# Reading a minibinder's interface with thioredoxin

The surface our binder covers is formed mainly by two helices and an adjoining loop, where hydrophobic side chains lie among acidic ones. It belongs to thioredoxin from Acinetobacter.

Here is the target: MSSQILNLSTDSFDQYVSKDSNIVLLDIWAEWCGPCKQLSPILDEVAELYLDEVKVYKVNADQNQDITEKLKVRGLPTLLVMVNGEEKERILGLTSKTRICQVLDQHLEG

And here is the starting minibinder, 87 residues long: NNRLERMREIFKKIKDPAEFFLEMLEMALSDMGADELGKVYAKRVNRKFKLSEEDKEELIKRLEEKYEKEESEERKEIIKSAIEELQ

In silico complex, binder last:
Amino acid sequence: MSSQILNLSTDSFDQYVSKDSNIVLLDIWAEWCGPCKQLSPILDEVAELYLDEVKVYKVNADQNQDITEKLKVRGLPTLLVMVNGEEKERILGLTSKTRICQVLDQHLEG
Amino acid sequence: NNRLERMREIFKKIKDPAEFFLEMLEMALSDMGADELGKVYAKRVNRKFKLSEEDKEELIKRLEEKYEKEESEERKEIIKSAIEELQ
């Protein structure tokens, strides 16, 4: 359905993850992953809450196995907090909007 | 995704902390509790504008004015929580 969050691929990953001073939140997902579908609307809201501070993107694990191997993703969904291409934190499994906001706020310290 | 980029452009142009807060309030997000949302909004404005204590006092004054005129109990709770976080 019409999530507003861009799916990245191998070719676009570095452009979007490494080249922005904003924090990047990556959702690693797959079509067969039920909890991933539950997380998607939560991420749409998070993207709006943090519009000018955090960029939210998705990576389909089945279509981008080289990315998931590099990041050592072992289960889905996995959320990764990235700064300048470097992983700062990850959240495994379905999680709440409140928890995601708490994690993001920790990395957005003034 | 045109909606998020359009919203980013709008928020980027806002130079006034109170206007920034009020624009976020109009976005009114779904099931996050009003207390939590107010804290998130206050932190976002504080980070964006690097508010001095004088800036916070002015923002609080403007938020109190909005609180008095606001008819939505949920929005009132968001404003109240944001004021508490700024203090």

Every structure and outcome we discuss is computed, and none is measured. Each variant is built on the best design so far, the template, and compared with it.

## The binder's third helix and its neighbours

We begin with L37F, E57K and K66R. Leu37, in helix 3, grazes target Leu49, while the other two sit in helix 4 without steady target contacts. Predicted binding is weaker, and the binder cannot be placed reliably. The larger ring may fit poorly, though no change is isolated.

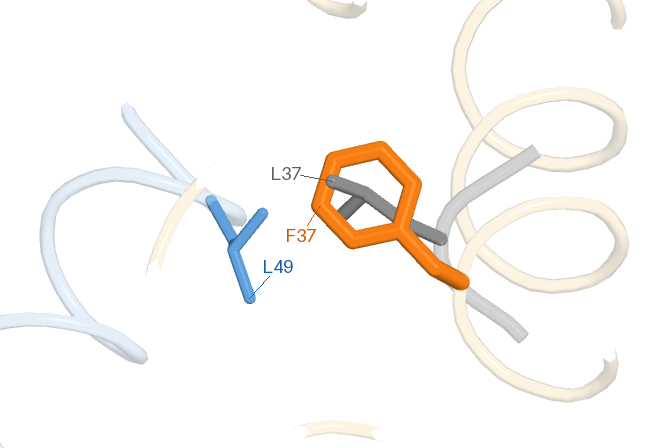
L37F beside target Leu49, with the old side chain gray, the new one orange and target residues blue. The close-ups each come from a single predicted structure, whose polar contacts are dashed; the text goes by what most predictions agree on, which may be fewer bonds.

Next come V40F, R47Q and K48P, all in helix 3. Val40 brushes target Leu49, Tyr50, Cys101 and Asp105, and Lys48 brushes Asp52. Arg47 forms salt bridges with target Glu53 and Asp105 and rests against Leu108. This variant scores far below the template, with no dependable pose. Lost charge, crowding and a helix-breaking proline are all plausible causes.

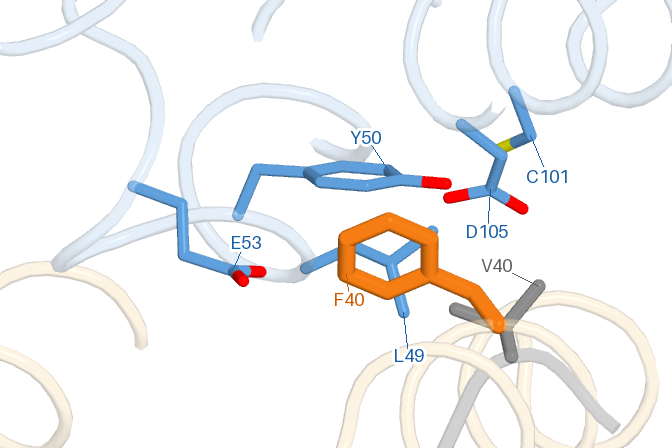
V40F laid onto the template's pose, near target Leu49, Tyr50, Cys101 and Asp105.

Now consider M7G, F20I and R44I. Met7, in helix 1, lies against target Glu48 and Leu51, and Phe20, in helix 2, skims Asp52. Arg44 hydrogen-bonds to the target's Leu49 backbone, touches Tyr50 and pairs with Asp52. Predicted binding is much weaker, and the placement is uncertain. Isoleucine cannot reproduce arginine's polar contacts, which may contribute.

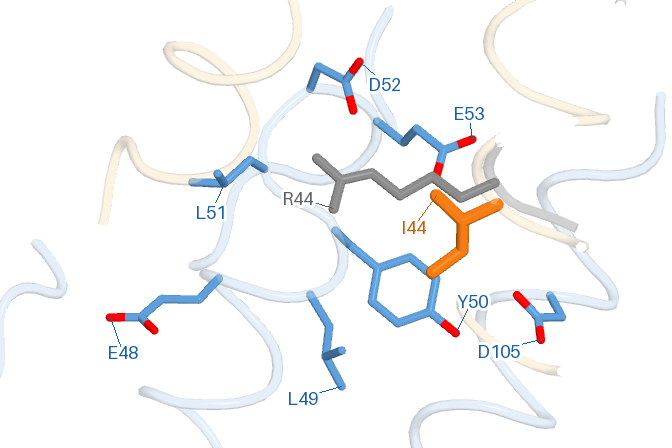
R44I laid onto the template's pose, near target Leu49, Tyr50 and Asp52.

R3E, E36R and R47Y alter Arg3, paired with target Glu48, Glu36, resting on target Thr98, and the salt-bridging Arg47. The set is predicted to be very harmful. No clear pose emerges, perhaps because two arginines facing acids are gone.

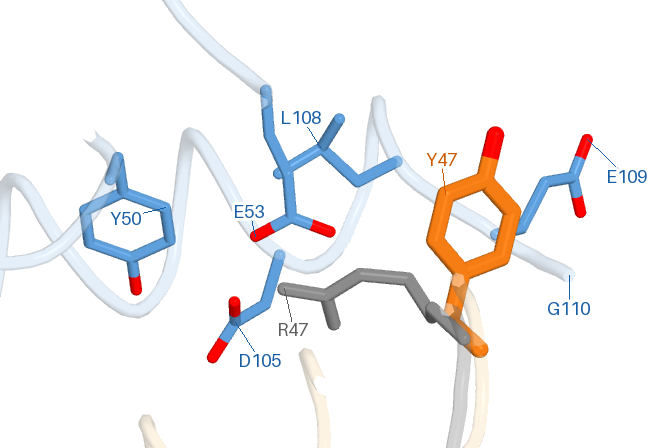
R47Y laid onto the template's pose, near target Glu53, Asp105 and Leu108.

With E36L, L37Q and K43L, we change the residue on target Thr98 and two that lightly touch target Leu49 and Asp105, respectively. The variant scores far lower and has no reliable placement. Swapping polar and oily positions may spoil this helix face.

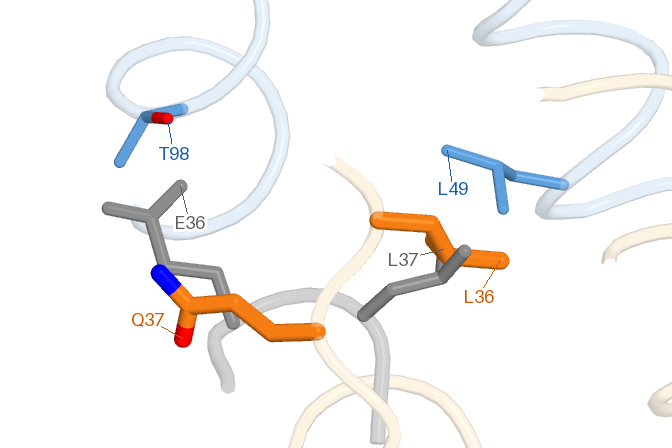
E36L and L37Q laid onto the template's pose, near target Leu49 and Thr98.

## Across the target's two helices

Take F11V, E36D and Y41I. Phe11, in helix 1, leans on target Leu51, while in helix 3 Glu36 meets Thr98 and Tyr41 meets Leu49. Predicted binding is stronger, and this becomes the template. Val11 now touches target Asp52, Asp36 keeps Thr98, and Ile41 has no steady partner. Helix 1 loses some contacts, but binder Leu29 gains a backbone hydrogen bond to Lys97, Met32 reaches Thr98 and Lys43 reaches Asp105. Smaller side chains may let the binder settle differently.

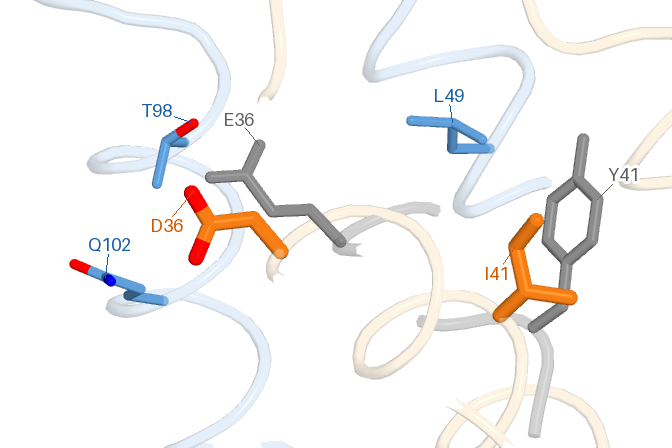
E36D and Y41I with target Leu49, Thr98 and Gln102.

Of the residues changed by K12E, V40I and I78V, only Val40 steadily touches the target, at Cys101. The variant scores above the template and replaces it. Ile40 stays on Cys101, binder Arg44 regains its salt bridge to Asp52, and Leu29 loses its hydrogen bond. Isoleucine may fill the space better, although the changes in helices 1 and 5 could act indirectly.

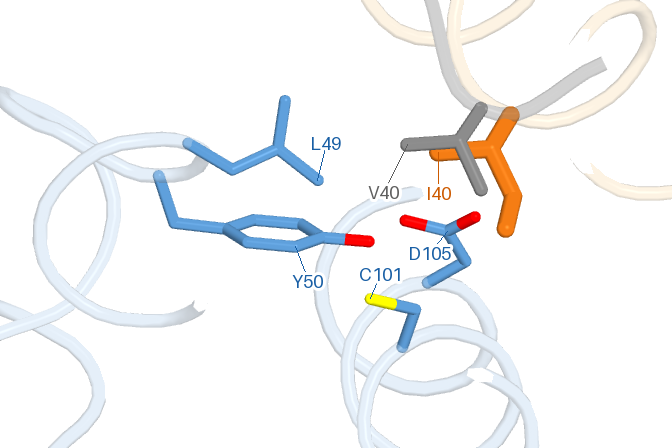
V40I with target Leu49, Tyr50, Cys101 and Asp105.

We turn to D31N, D36E and K43R. Asp31, in a binder loop, pairs with target Lys97 but sits near the like-charged Glu45. Asp36 touches Thr98, and Lys43 touches Asp105. The combination is predicted to be harmless but no better, so the template stays. Glu36 gains a hydrogen bond to target Gln102 and Arg43 a salt bridge to Asp105, while bridges to Lys97 and Asp52 disappear. Gains and losses may cancel.

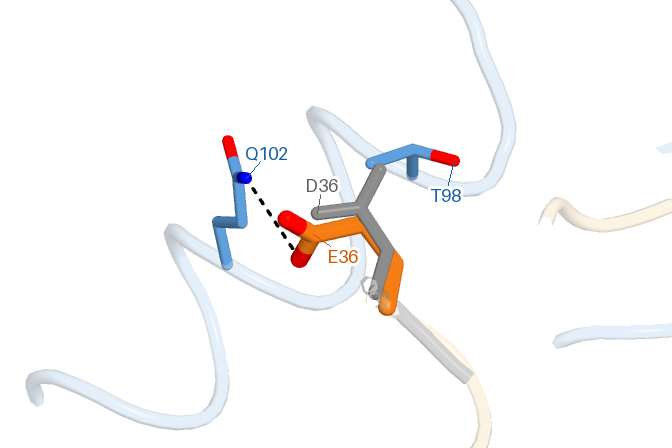
D36E with target Thr98 and Gln102.

V11L, E12K and I40V replace Val11 on target Asp52, the contact-free Glu12, and Ile40 on target Cys101. Predicted binding is far weaker. Leu11 has no steady partner, and Val40 touches target Tyr50 and Cys101. Although helix 1 gains other contacts, Met7 leaves Leu51, and Arg44 loses its bridge to Asp52. Those losses may outweigh the gains.

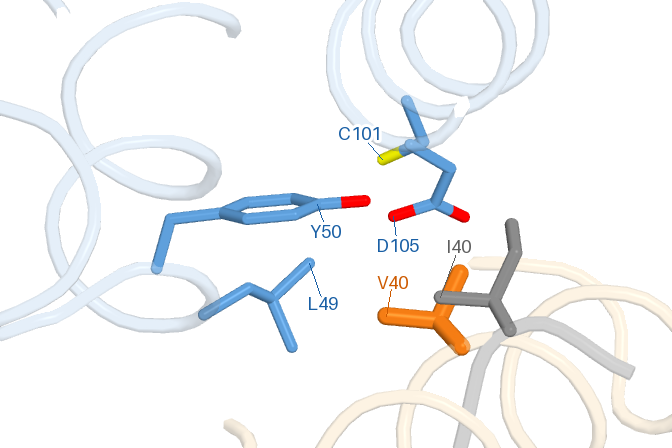
I40V with target Leu49, Tyr50, Cys101 and Asp105.

What about M32K, K43Q and R44A? The loop's Met32 covers target Lys97 and Thr98, and Lys43 touches Asp105. Arg44 now bonds to the target backbone at Leu49 and Leu51 and pairs with Asp52 and Glu53. The variant scores far below the template, without a trustworthy pose. Losing that arginine's network is a likely contributor, and Lys32 may repel target Lys97.

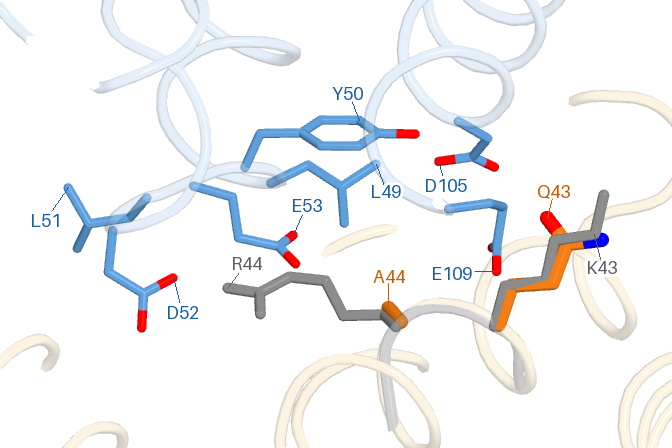
R44A and K43Q laid onto the template's pose, near target Leu49, Asp52, Glu53 and Asp105.

## The binder's first two helices and the following loop

M7Y, M24L and I40L change Met7 on target Glu48 and Leu51, helix 2's Met24 on Leu49, and Ile40 on Cys101. Together they are predicted to be harmful. Tyr7 adds hydrogen bonds to the target backbone at Glu48 and Leu49, and Leu40 keeps Cys101. However, Leu24 loses contact and Arg44 drops its bond to Leu51, so the new bonds apparently do not compensate.

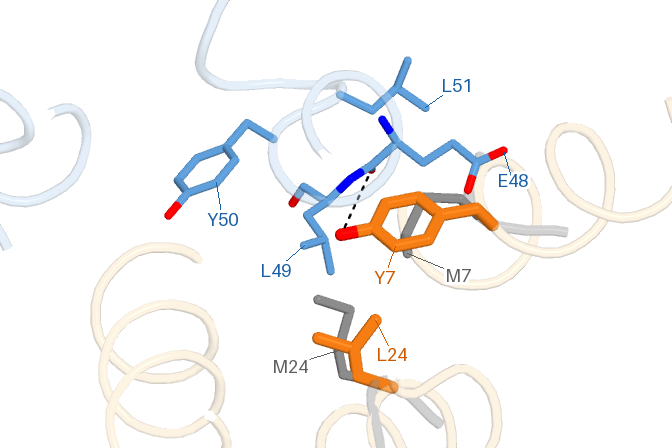
M7Y and M24L with target Glu48, Leu49, Tyr50 and Leu51.

Next are L4I and M32I, where Leu4 rests on target Leu51 and Met32 on Lys97 and Thr98. The pair is predicted to be helpful and enters the template. Ile4 meets target Glu48, and Ile32 keeps Lys97. Binder Asp31 loses both its bridge to Lys97 and its closeness to Glu45, so reduced repulsion is one possible explanation.

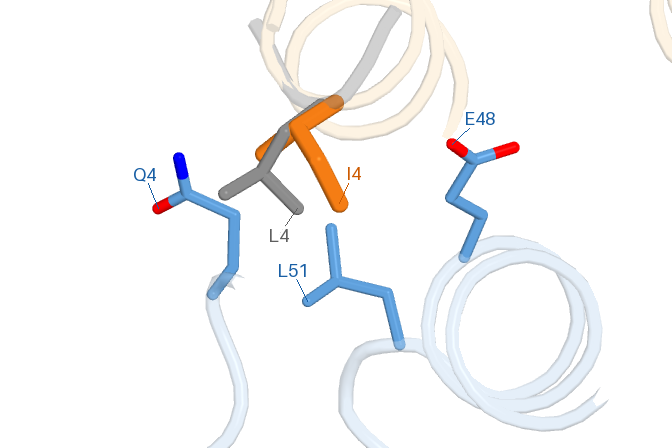
L4I with target Gln4, Glu48 and Leu51.

I4L, V11F and I32L alter the residues touching target Glu48, Asp52 and Lys97, respectively. This variant scores far lower. Leu4 only grazes target Ser3, Phe11 touches Leu51 and Asp52, and Leu32 retains Lys97. Meanwhile, binder Met7 loses Leu51 and Lys43 loses Asp105. The bulky ring may displace its neighbours, but it is not tested alone.

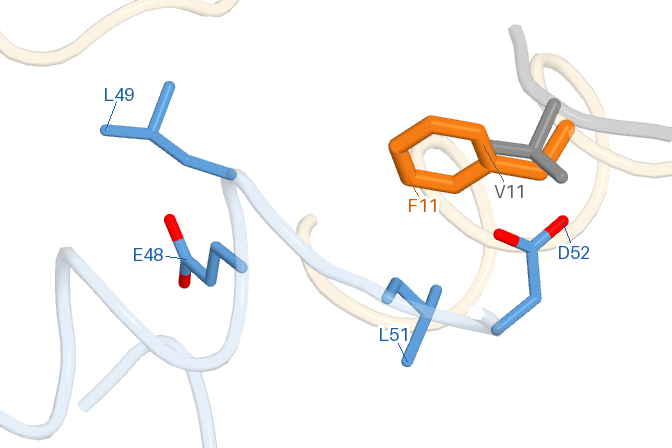
V11F with target Glu48, Leu49, Leu51 and Asp52.

In I4T, M7H and M24K, the outgoing side chains together cover target Glu48, Leu49 and Leu51. Predicted binding is much weaker, with no settled pose. Polar replacements probably suit those leucines poorly.

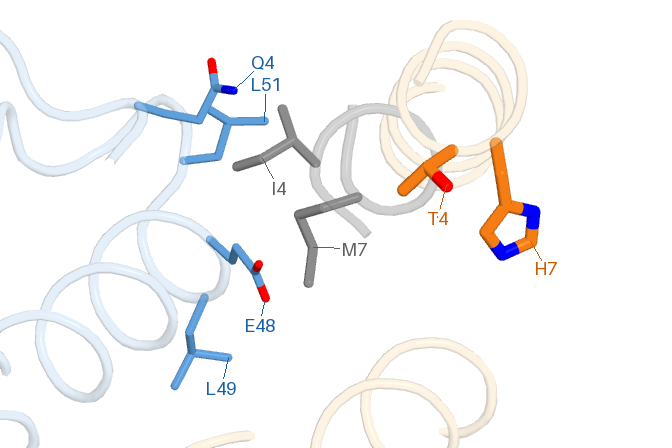
I4T and M7H laid onto the template's pose, near target Glu48, Leu49 and Leu51.

## The binder's Leu29 and its arginines

Consider L29R, D31L and R47Y. Leu29 lies against target Leu49 and Lys97, Asp31 skims Lys97 and Thr98, and Arg47 bridges Glu53 and Asp105. The changes are predicted to be very harmful, leaving the pose unresolved. Arg29 may repel target Lys97, and tyrosine cannot form the salt bridges.

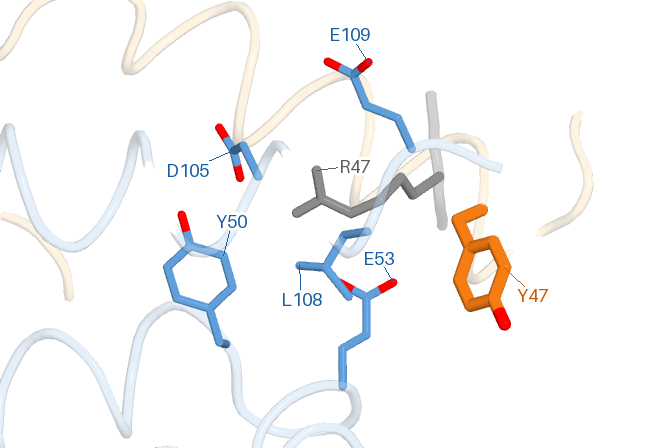
R47Y with target Glu53, Asp105, Leu108 and Glu109.

R3N, L29F and R44Q replace Arg3 at target Glu48, Leu29 at Leu49 and Lys97, and Arg44 at Leu49, Asp52 and Glu53. The variant scores far below the template and cannot be positioned with confidence. Removing two positive charges opposite acids is a plausible cause, as is crowding by the new ring.

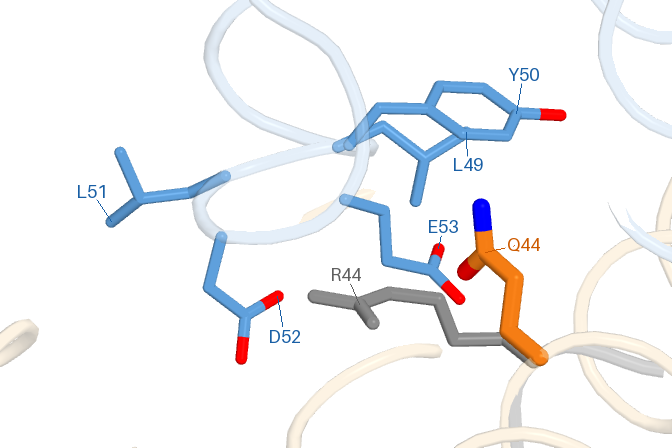
R44Q laid onto the template's pose, near target Leu49, Asp52 and Glu53.

## The whole interface

The best design is the variant that introduces L4I and M32I, and it also carries F11V, K12E, E36D, V40I, Y41I and I78V. Its predicted binding is far stronger than the starting design's, and its interface is confidently modelled.

Here is its sequence: NNRIERMREIVEKIKDPAEFFLEMLEMALSDIGADDLGKIIAKRVNRKFKLSEEDKEELIKRLEEKYEKEESEERKEVIKSAIEELQ

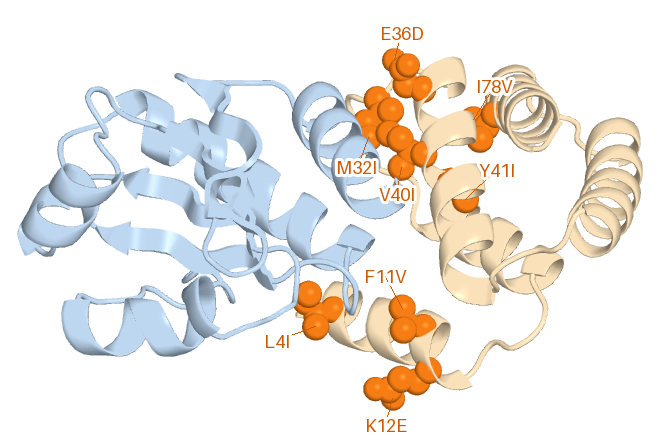
The final complex, with the target pale blue, the binder pale orange and side chains that differ from the start as orange spheres.

So what does this target want? Because the changes come in groups, preferences at single positions remain inferences. The predictions favor positive charges facing the target's acids: Arg3 at Glu48, Arg44 at Asp52 and Glu53, and Arg47 at Glu53 and Asp105, supported by binder Lys43 and Lys48.

They also favor hydrophobic cover for target Leu49 and Leu51, supplied by Met7, Met24 and Leu29. Around these, compact branched side chains appear to suit binder positions 4, 11, 32 and 40, with an acid at 36 beside target Thr98.

They argue against replacing the three arginines, enlarging position 11, or putting polar side chains over the target's leucines. Every variant that does so scores far below its template.